The target is a bacteriocin from Streptococcus, or possibly one domain of it.

Target sequence: MIKSNLYKKVYKIVYIIDFSELEQEPLFNNKFQEIGEWFTNSGKRWICSSILSPDDFKSYILKNVKITDGAKIKFFKDYFPISTNSEIEF

Starting nanobody, numbered sequentially like the target: QVKLEESGGGLVQAGGSLRLSCAASGSISGILYIGWFRQAPGKEREFVADINTGSGRAYYADSVKGRFTIYRDNYKNTVYLQMNSLKPEDTAVYYCNAIDALRAAKYWGQGTQVTVSS

Co-folded model of the target and the binder:
């Protein structure tokens, strides 16, 4: 007996997107606001707090960031403050 | 609330050095990134460098790599930006910034002026 769409995933993960291998800074699309709170959304490293799973977050970004070689984009997750071993690549 | 107090700005000739300091106080347990942005007159504020409070990893804008070093004094909750080989294009107001991942908030200092003359 689970009456509950009340127990959706409530924990946020801090995601870091590293674009340093790209020659140009990718453009932030305001649509990206729908997937989380963006702390840094310019330059070659973006930081977002999101309730999306790592796989869903990565798929969303790769699908929606324009004109990119997806293999050059690196993704990291940080479970702060639960873990001090932060910035785990996935 | 988090307070960020910057210091260390000033006038310096091209090729010179300055060290900026940012002292963080208040409810700082949620701070995951702390670092620096800068804003020159007529330009948008741009990222300079930051440090992850958990891993200690530093990240730099391309324009400052190799010239600037960010580091942290754990005892004083103070972050430093050592700026070497300064250029006139480094002239800006430098702002300390902290990202609070627990509260989903950003905090800014008042800014400190750095002026690099040729």
């Amino acid at each position: 007996m689970i009456k509950s769409n009340l127990y959706k995933k409530v924990y946020k993960i801090v995601y870091i997107i590293d674009f340093s291998e790209l020659e140009q800074e990718p453009l932030f699309n305001n649509k990206f606001q729908e997937i989380g709170e963006w702390f840094t959304n310019s330059g070659k490293r973006w930081i977002c707090s999101s309730i999306l799973s790592p796989d869903d977050f990565k798929s969303y970004i790769l699908k929606n960031v324009k004109i990119t070689d997806g293999a050059k984009i690196k993704f990291f997750k940080d479970y702060f403050p639960i873990s001090t071993n932060s910035e785990i690549e996935f | 609330q988090v307070k960020l107090e910057e210091s260390g700005g000033g006038l310096v000739q091209a090729g010179g050095s300055l060290r900026l300091s940012c002292a963080a106080s208040g409810s700082i347990s949620g701070i995951l990134y702390i670092g620096w942005f800068r804003q020159a007159p007529g330009k948008e504020r741009e990222f300079v460098a930051d440090i992850n409070t958990g891993s200690g990893r530093a990240y730099y804008a391309d324009s400052v790599k190799g010239r600037f070093t960010i580091y942290r004094d754990n005892y004083k909750n103070t972050v430093y930006l050592q700026m070497n080989s300064l250029k006139p294009e480094d002239t800006a107001v430098y702002y300390c910034n902290a990202i609070d991942a627990l509260r989903a908030a950003k905090y800014w200092g008042q800014g400190t002026q750095v002026t690099v003359s040729s």

Every structure and binding outcome here is computed, and none has been measured.

## D50Q and Y59Q

The D50Q and Y59Q variant is thought to leave this binder far less able to bind the target. In the starting design, our first baseline, both CDR2 residues engage the target's Arg45: Asp50 forms a salt bridge, and Tyr59 rests against it. The variant cannot be placed reliably. Glutamine offers neither a charge nor a ring, so either loss could matter.

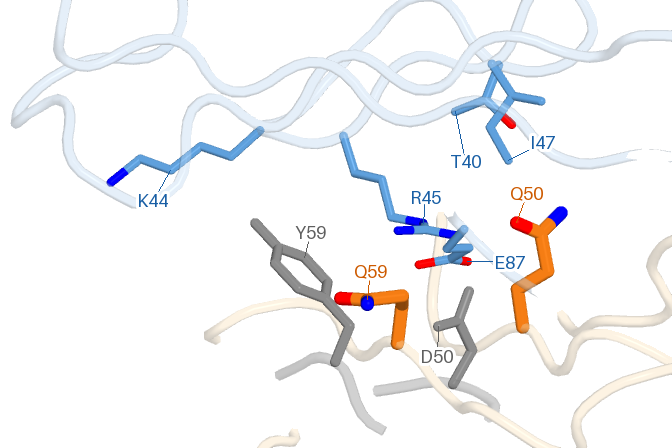
D50Q and Y59Q near the target's Lys44 and Arg45, with old side chains gray, new ones orange and target residues blue. Here and below, any dashes link polar atoms that lie close in one sampled model; only those that persist from model to model count as bonds in the text.

## Y33F and A101S

After Y33F and A101S, the predicted affinity is higher. In CDR1, Tyr33 contacts the target's Ile47 and hydrogen bonds to its Glu87. Phe33 gives up that bond but reaches Ile16 as well as Ile47, a hydrophobic patch that plausibly suits a bare ring. In CDR3, Ala101 lies against the target's Phe80, which Ser101 only grazes. We cannot divide the credit, and both replacements enter the baseline.

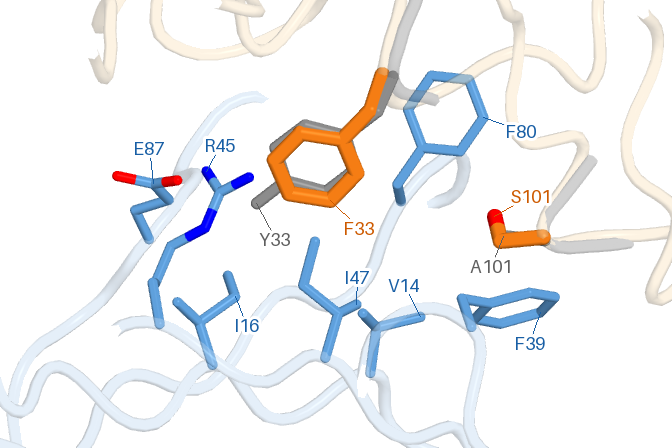
Y33F and A101S with the target's Ile16, Ile47, Phe80 and Glu87.

## F33V and A104Y

Relative to the baseline, F33V with A104Y greatly weakens the modelled association. The shorter Val33 keeps the target's Ile47 but loses Ile16. In CDR3, Tyr104 meets the target's Val14 and hydrogen bonds to the backbone of Lys12. The binder shifts, and its Leu32 leaves the target's Val14, Asp78 and Phe80. The new contacts apparently cannot pay for the lost packing. We keep the baseline.

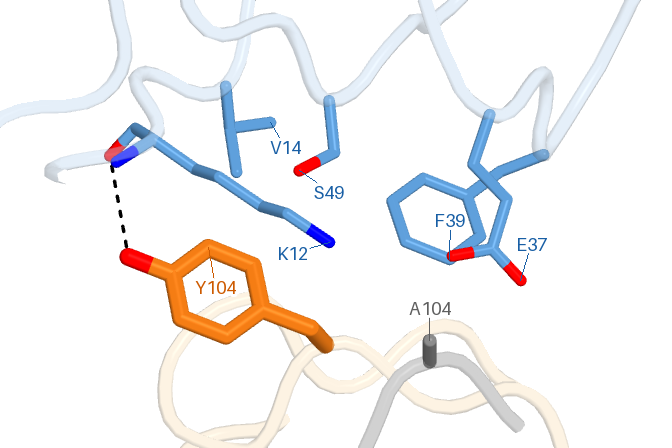
A104Y with the target's Lys12, Val14 and Phe39.

## F33Q and S101W

Judged against the baseline, F33Q with S101W confers sharply diminished predicted binding. No dependable pose emerges, so we can reason only from the old contacts. Glutamine would put a polar amide against the target's Ile16 and Ile47, while tryptophan may be too bulky where Ser101 skims the surface. Neither is kept.

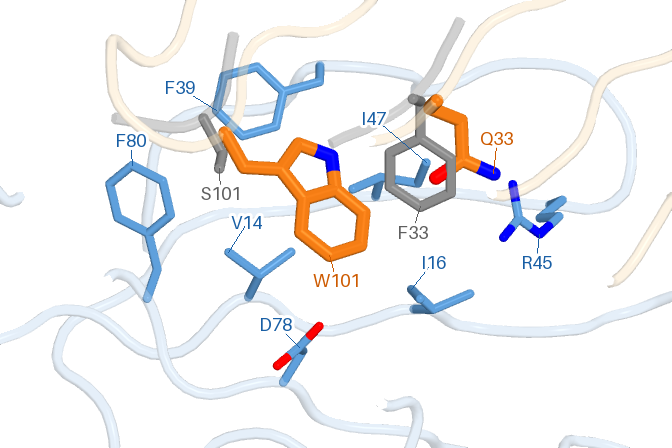
F33Q and S101W with the target's Val14, Ile16, Ile47 and Phe80.

## L32I and F33L

L32I with F33L, compared with the baseline, is predicted to reduce affinity. In CDR1, Leu32 sits against the target's Val14, Asp78 and Phe80, whereas Ile32 only brushes Val14 and Asp78. Leu33 likewise loosens the contact with Ile16 and Ile47. The pose moves, and the binder's framework Asp62 loses its salt bridge to the target's Lys44. Both replacements are hydrophobic, which suggests shape matters too. The baseline stands.

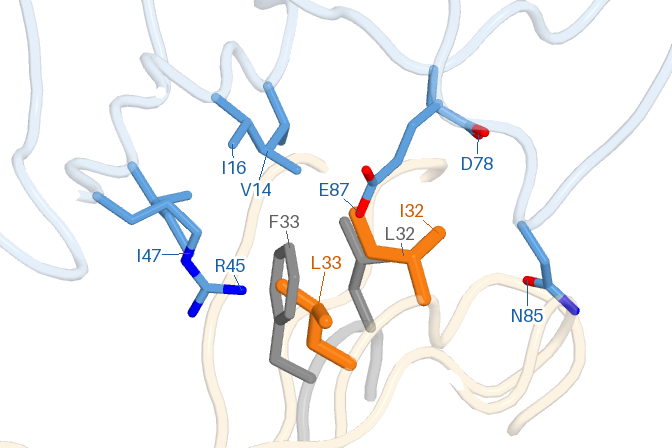
L32I and F33L with the target's Val14, Ile16, Ile47 and Asp78.

## G30K and Y59P

The G30K and Y59P variant is thought to leave the binder much less able to bind. Gly30, in CDR1, is only marginally in contact with the target's Phe80, and Tyr59 lies against Arg45. The variant has no trustworthy pose. Proline removes the ring and may distort the binder's backbone, though lysine could also disturb a loop that relies on glycine's flexibility. We discard both.

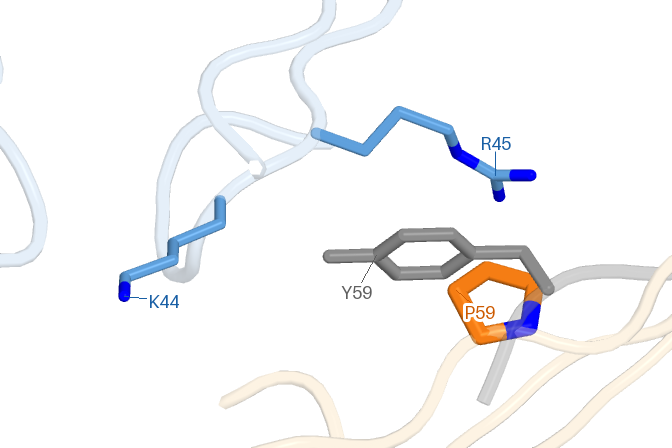
Y59P with the target's Lys44 and Arg45.

## F33L and Y59E

After F33L and Y59E, the computed affinity is far lower. Leu33 makes only glancing contact with the target's isoleucines. Glu59 still lies against Arg45, but forms no salt bridge despite the opposite charge. The binder shifts, its Leu32 leaving the target's Val14 and Phe80 for Asn85 and Ser86. An acid beside an arginine does not guarantee a useful pair, and the baseline stays.

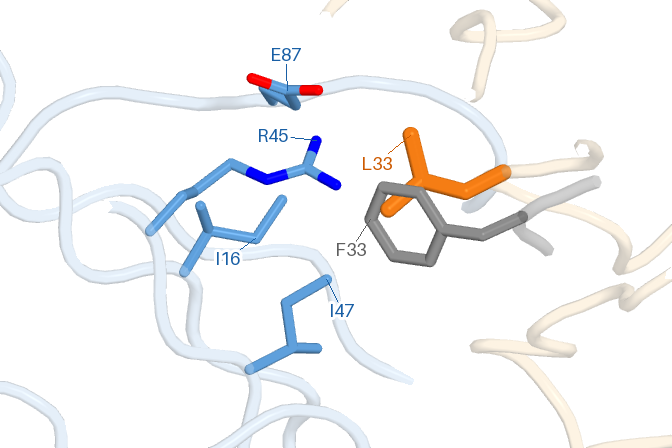
F33L with the target's Ile16, Arg45, Ile47 and Glu87.

## D50E and Y59T

Relative to the baseline, D50E with Y59T severely weakens the predicted association. The model finds no convincing placement for the binder. Glutamate preserves Asp50's charge, but its extra length may spoil the salt bridge to the target's Arg45, and threonine offers that arginine much less surface than Tyr59 does. Neither is carried forward.

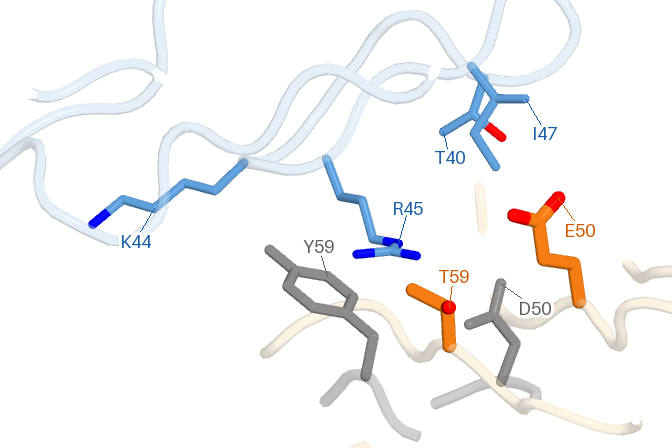
D50E and Y59T with the target's Thr40, Lys44 and Arg45.

## I99Y

Judged against the baseline, I99Y confers improved binding in the prediction. In CDR3, Ile99 contacts the target's Phe39. Tyr99 keeps that contact and adds a hydrogen bond to the target's Ser49, while the binder's Phe33 now reaches Phe39 too. This aromatic cluster seems to outweigh losses elsewhere, including the bond from the binder's Lys106 to the Phe39 backbone. As the only replacement, I99Y earns the credit and joins the baseline.

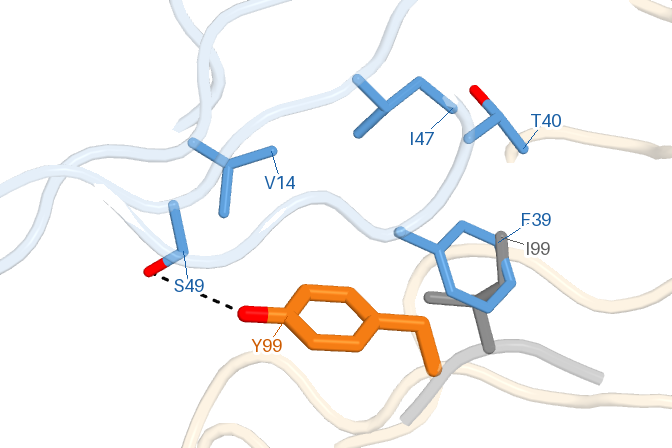
I99Y with the target's Phe39, Ile47 and Ser49.

## I31V and S55G

I31V with S55G, compared with the baseline, is predicted to reduce affinity steeply. In CDR1, Val31 grazes the target's Phe80 just as Ile31 does. The clearer change is in CDR2, where Ser55 hydrogen bonds to the target's Glu87 and, through its backbone, to Ser86. Gly55 makes neither bond. Losing the hydroxyl and loosening the loop is a likely cause, although it is not isolated here. Both are dropped.

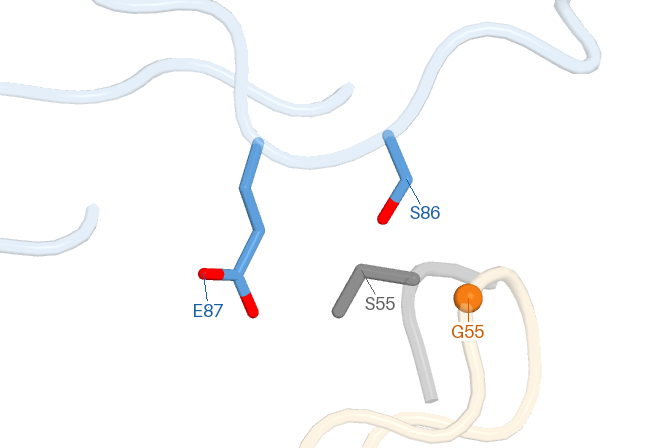
S55G with the target's Ser86 and Glu87.

## F33L and Y59D

The F33L and Y59D variant is thought to leave the binder far less able to bind. In the baseline, Phe33 spans the target's Ile16, Phe39 and Ile47, and Tyr59 lies along Arg45, hydrogen bonding to the backbone there and at Lys44. The variant yields no reliable pose. Removing both rings probably costs too much packing, so we keep the baseline.

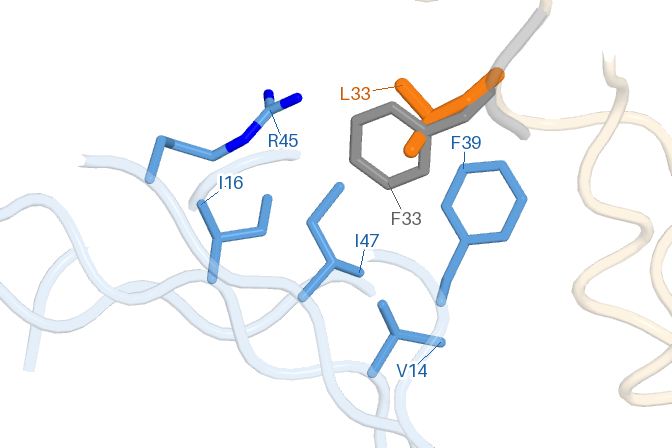
F33L, laid onto the earlier design's pose, with the target's Ile16, Phe39 and Ile47.

## L32I

After L32I alone, the predicted affinity is about the same. Ile32 covers the target's Val14, Asp78 and Phe80, as Leu32 does, although the binder's Asn52 and Ser55 lose hydrogen bonds to the target's Ser86. This patch seems to accept either isomer, which points suspicion at F33L in their earlier pairing. Leu32 stays.

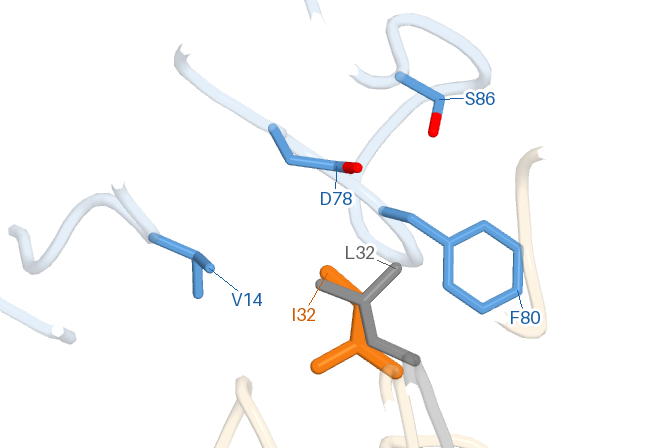
L32I with the target's Val14, Asp78 and Phe80.

## G30D and F33Y

Relative to the baseline, G30D with F33Y greatly weakens the modelled association. Asp30 only skims the target's Phe80 and Pro81. Tyr33 keeps Phe39 and Ile47 but loses Ile16, which it also misses in the starting design. The hydroxyl may keep the ring from settling into this hydrophobic patch, though replacing Gly30 could contribute as well. The baseline is unchanged.

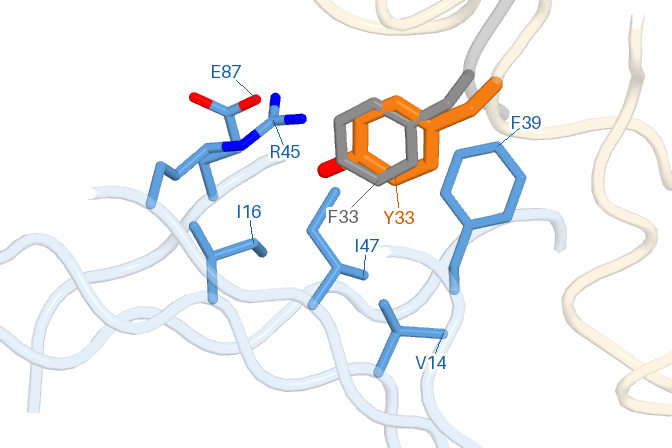
F33Y with the target's Ile16, Phe39 and Ile47.

## Y99F and L102G

Judged against the baseline, Y99F with L102G confers diminished predicted binding. Phe99 contacts the target's Phe39, Ile47 and Ser49, but has no hydroxyl to bond with the serine. Further along CDR3, Leu102 rests on the target's Pro81 and Ile82, while Gly102 makes no lasting contact. The missing bond, the missing hydrophobic cover or both could be responsible. We keep neither.

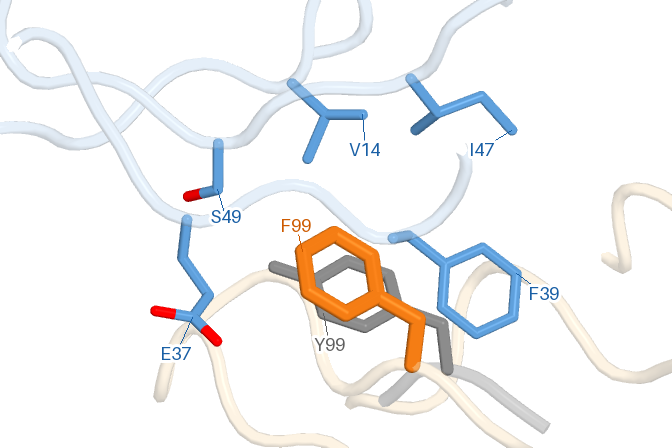
Y99F with the target's Phe39, Ile47 and Ser49.

## T53V

T53V, compared with the baseline, is predicted to roughly preserve affinity. In CDR2, Thr53 just brushes the target's Phe80. Valine, similar in shape but nonpolar, sits more firmly against that ring. The closer contact brings no evident benefit, so Thr53 remains in the baseline.

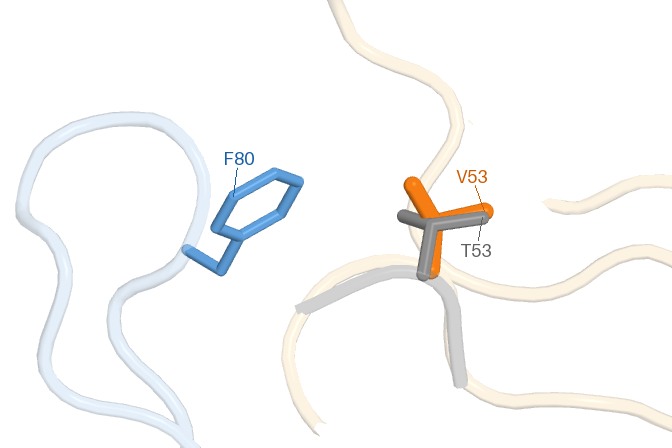
T53V with the target's Phe80.

## R57W and Y99R

The R57W and Y99R variant is thought to leave the binder much less able to bind. In CDR2, Arg57 forms a salt bridge with the target's Glu87, which tryptophan cannot do. Arginine at 99, meanwhile, would bring a charge into the aromatic cluster around the target's Phe39. With no credible pose, both explanations remain inferences. The baseline holds.

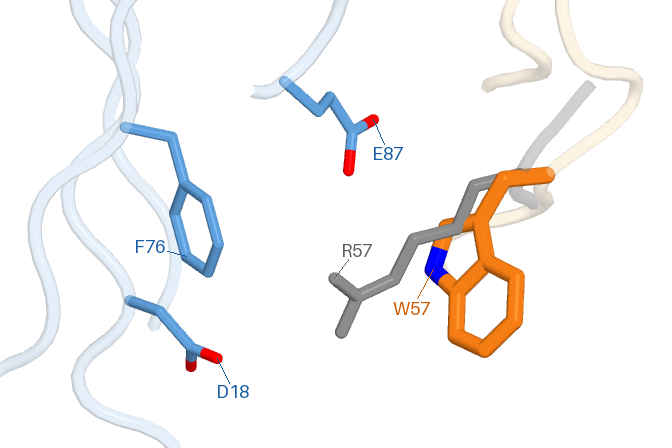
R57W, laid onto the earlier design's pose, with the target's Asp18, Phe76 and Glu87.

## F33L

After F33L alone, the computed affinity is lower. Where Phe33 fits against the target's Ile16, Phe39 and Ile47, Leu33 only grazes Arg45 and Ile47. The binder's Asn97 also loses contact with Phe39. Here the effect is isolated, and it suggests that the patch needs a broad, flat ring, which leucine cannot imitate. Phe33 stays.

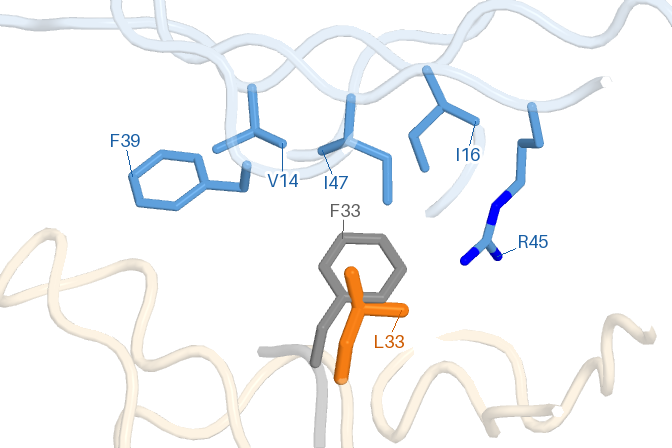
F33L with the target's Ile16, Phe39, Arg45 and Ile47.

## T53S and Y59W

Relative to the baseline, T53S with Y59W strengthens the predicted association. Ser53 settles against the target's Phe80 more closely than Thr53. Trp59 gives up tyrosine's hydrogen bonds to the target backbone, but keeps Arg45 and extends to Asp18 and Ser20. The broader ring is a plausible source of the gain, since closer contact with Phe80 does little in T53V, but neither replacement is tested alone. Both enter the baseline.

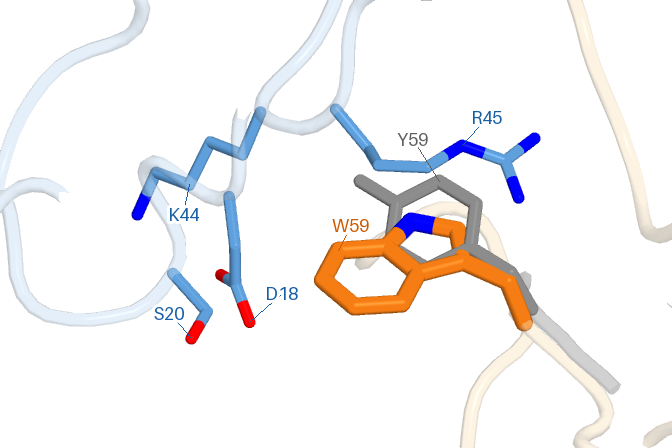
Y59W with the target's Asp18, Ser20 and Arg45.

## A105E

Judged against the baseline, A105E confers essentially no change in predicted binding. Neither alanine nor glutamate at this CDR3 position keeps any contact with the target, so the added charge presumably has nothing to act on. We retain Ala105.

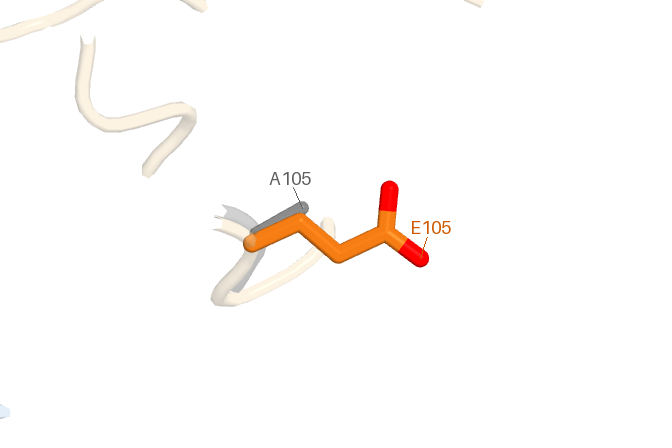
A105E, with no target residue close enough to be drawn.

## The design and its target

The best design carries Y33F, T53S, Y59W, I99Y and A101S. It is predicted to bind far better than the starting nanobody, and its interface is modelled with confidence.

Final sequence: QVKLEESGGGLVQAGGSLRLSCAASGSISGILFIGWFRQAPGKEREFVADINSGSGRAWYADSVKGRFTIYRDNYKNTVYLQMNSLKPEDTAVYYCNAYDSLRAAKYWGQGTQVTVSS

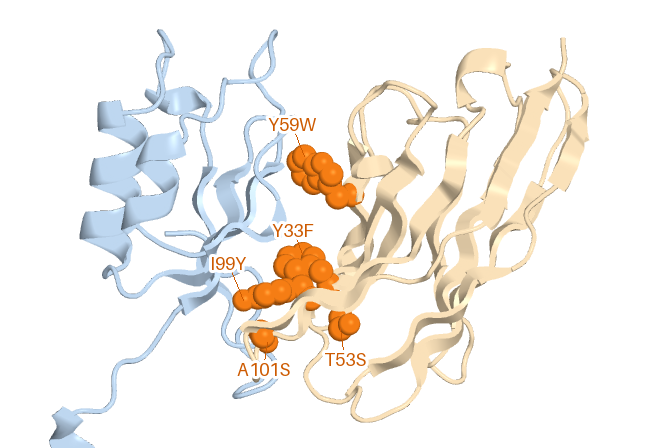
The final complex, with the target pale blue, the binder pale orange and side chains that differ from the start as orange spheres.

So what does this target want? The predictions favor aromatic rings on its hydrophobic strands: phenylalanine at binder position 33, across the target's Ile16, Phe39 and Ile47, and tyrosine at 99, against Phe39. Tyr99's bond to the target's Ser49 is absent from the final model, so the ring may be its steadier contribution. Alongside, they favor leucine or isoleucine at 32, over the target's Val14, Asp78 and Phe80, and keeping Leu102 on its Pro81 and Ile82.

At the target's Arg45, the predictions favor the binder's Asp50 for a salt bridge and a large aromatic at 59, with tryptophan in the best design. The binder's Asp62 pairs with the target's Lys44. Across the target's Asp78, Ser86 and Glu87, they favor keeping the binder's polar Asn52 and Ser55, with Arg57 bridging to the target's Glu87 and Asp18.

What they disfavor most directly is leucine at 33. Variants with other substitutes for Phe33, a nonaromatic residue at 59, glycine at 55 or 102, or a replacement for Gly30, Asp50 or Arg57 also fare worse, though always with a second replacement that may share the blame. Position 53 tolerates several small side chains, and a charge at 105, away from the target, is predicted to make little difference.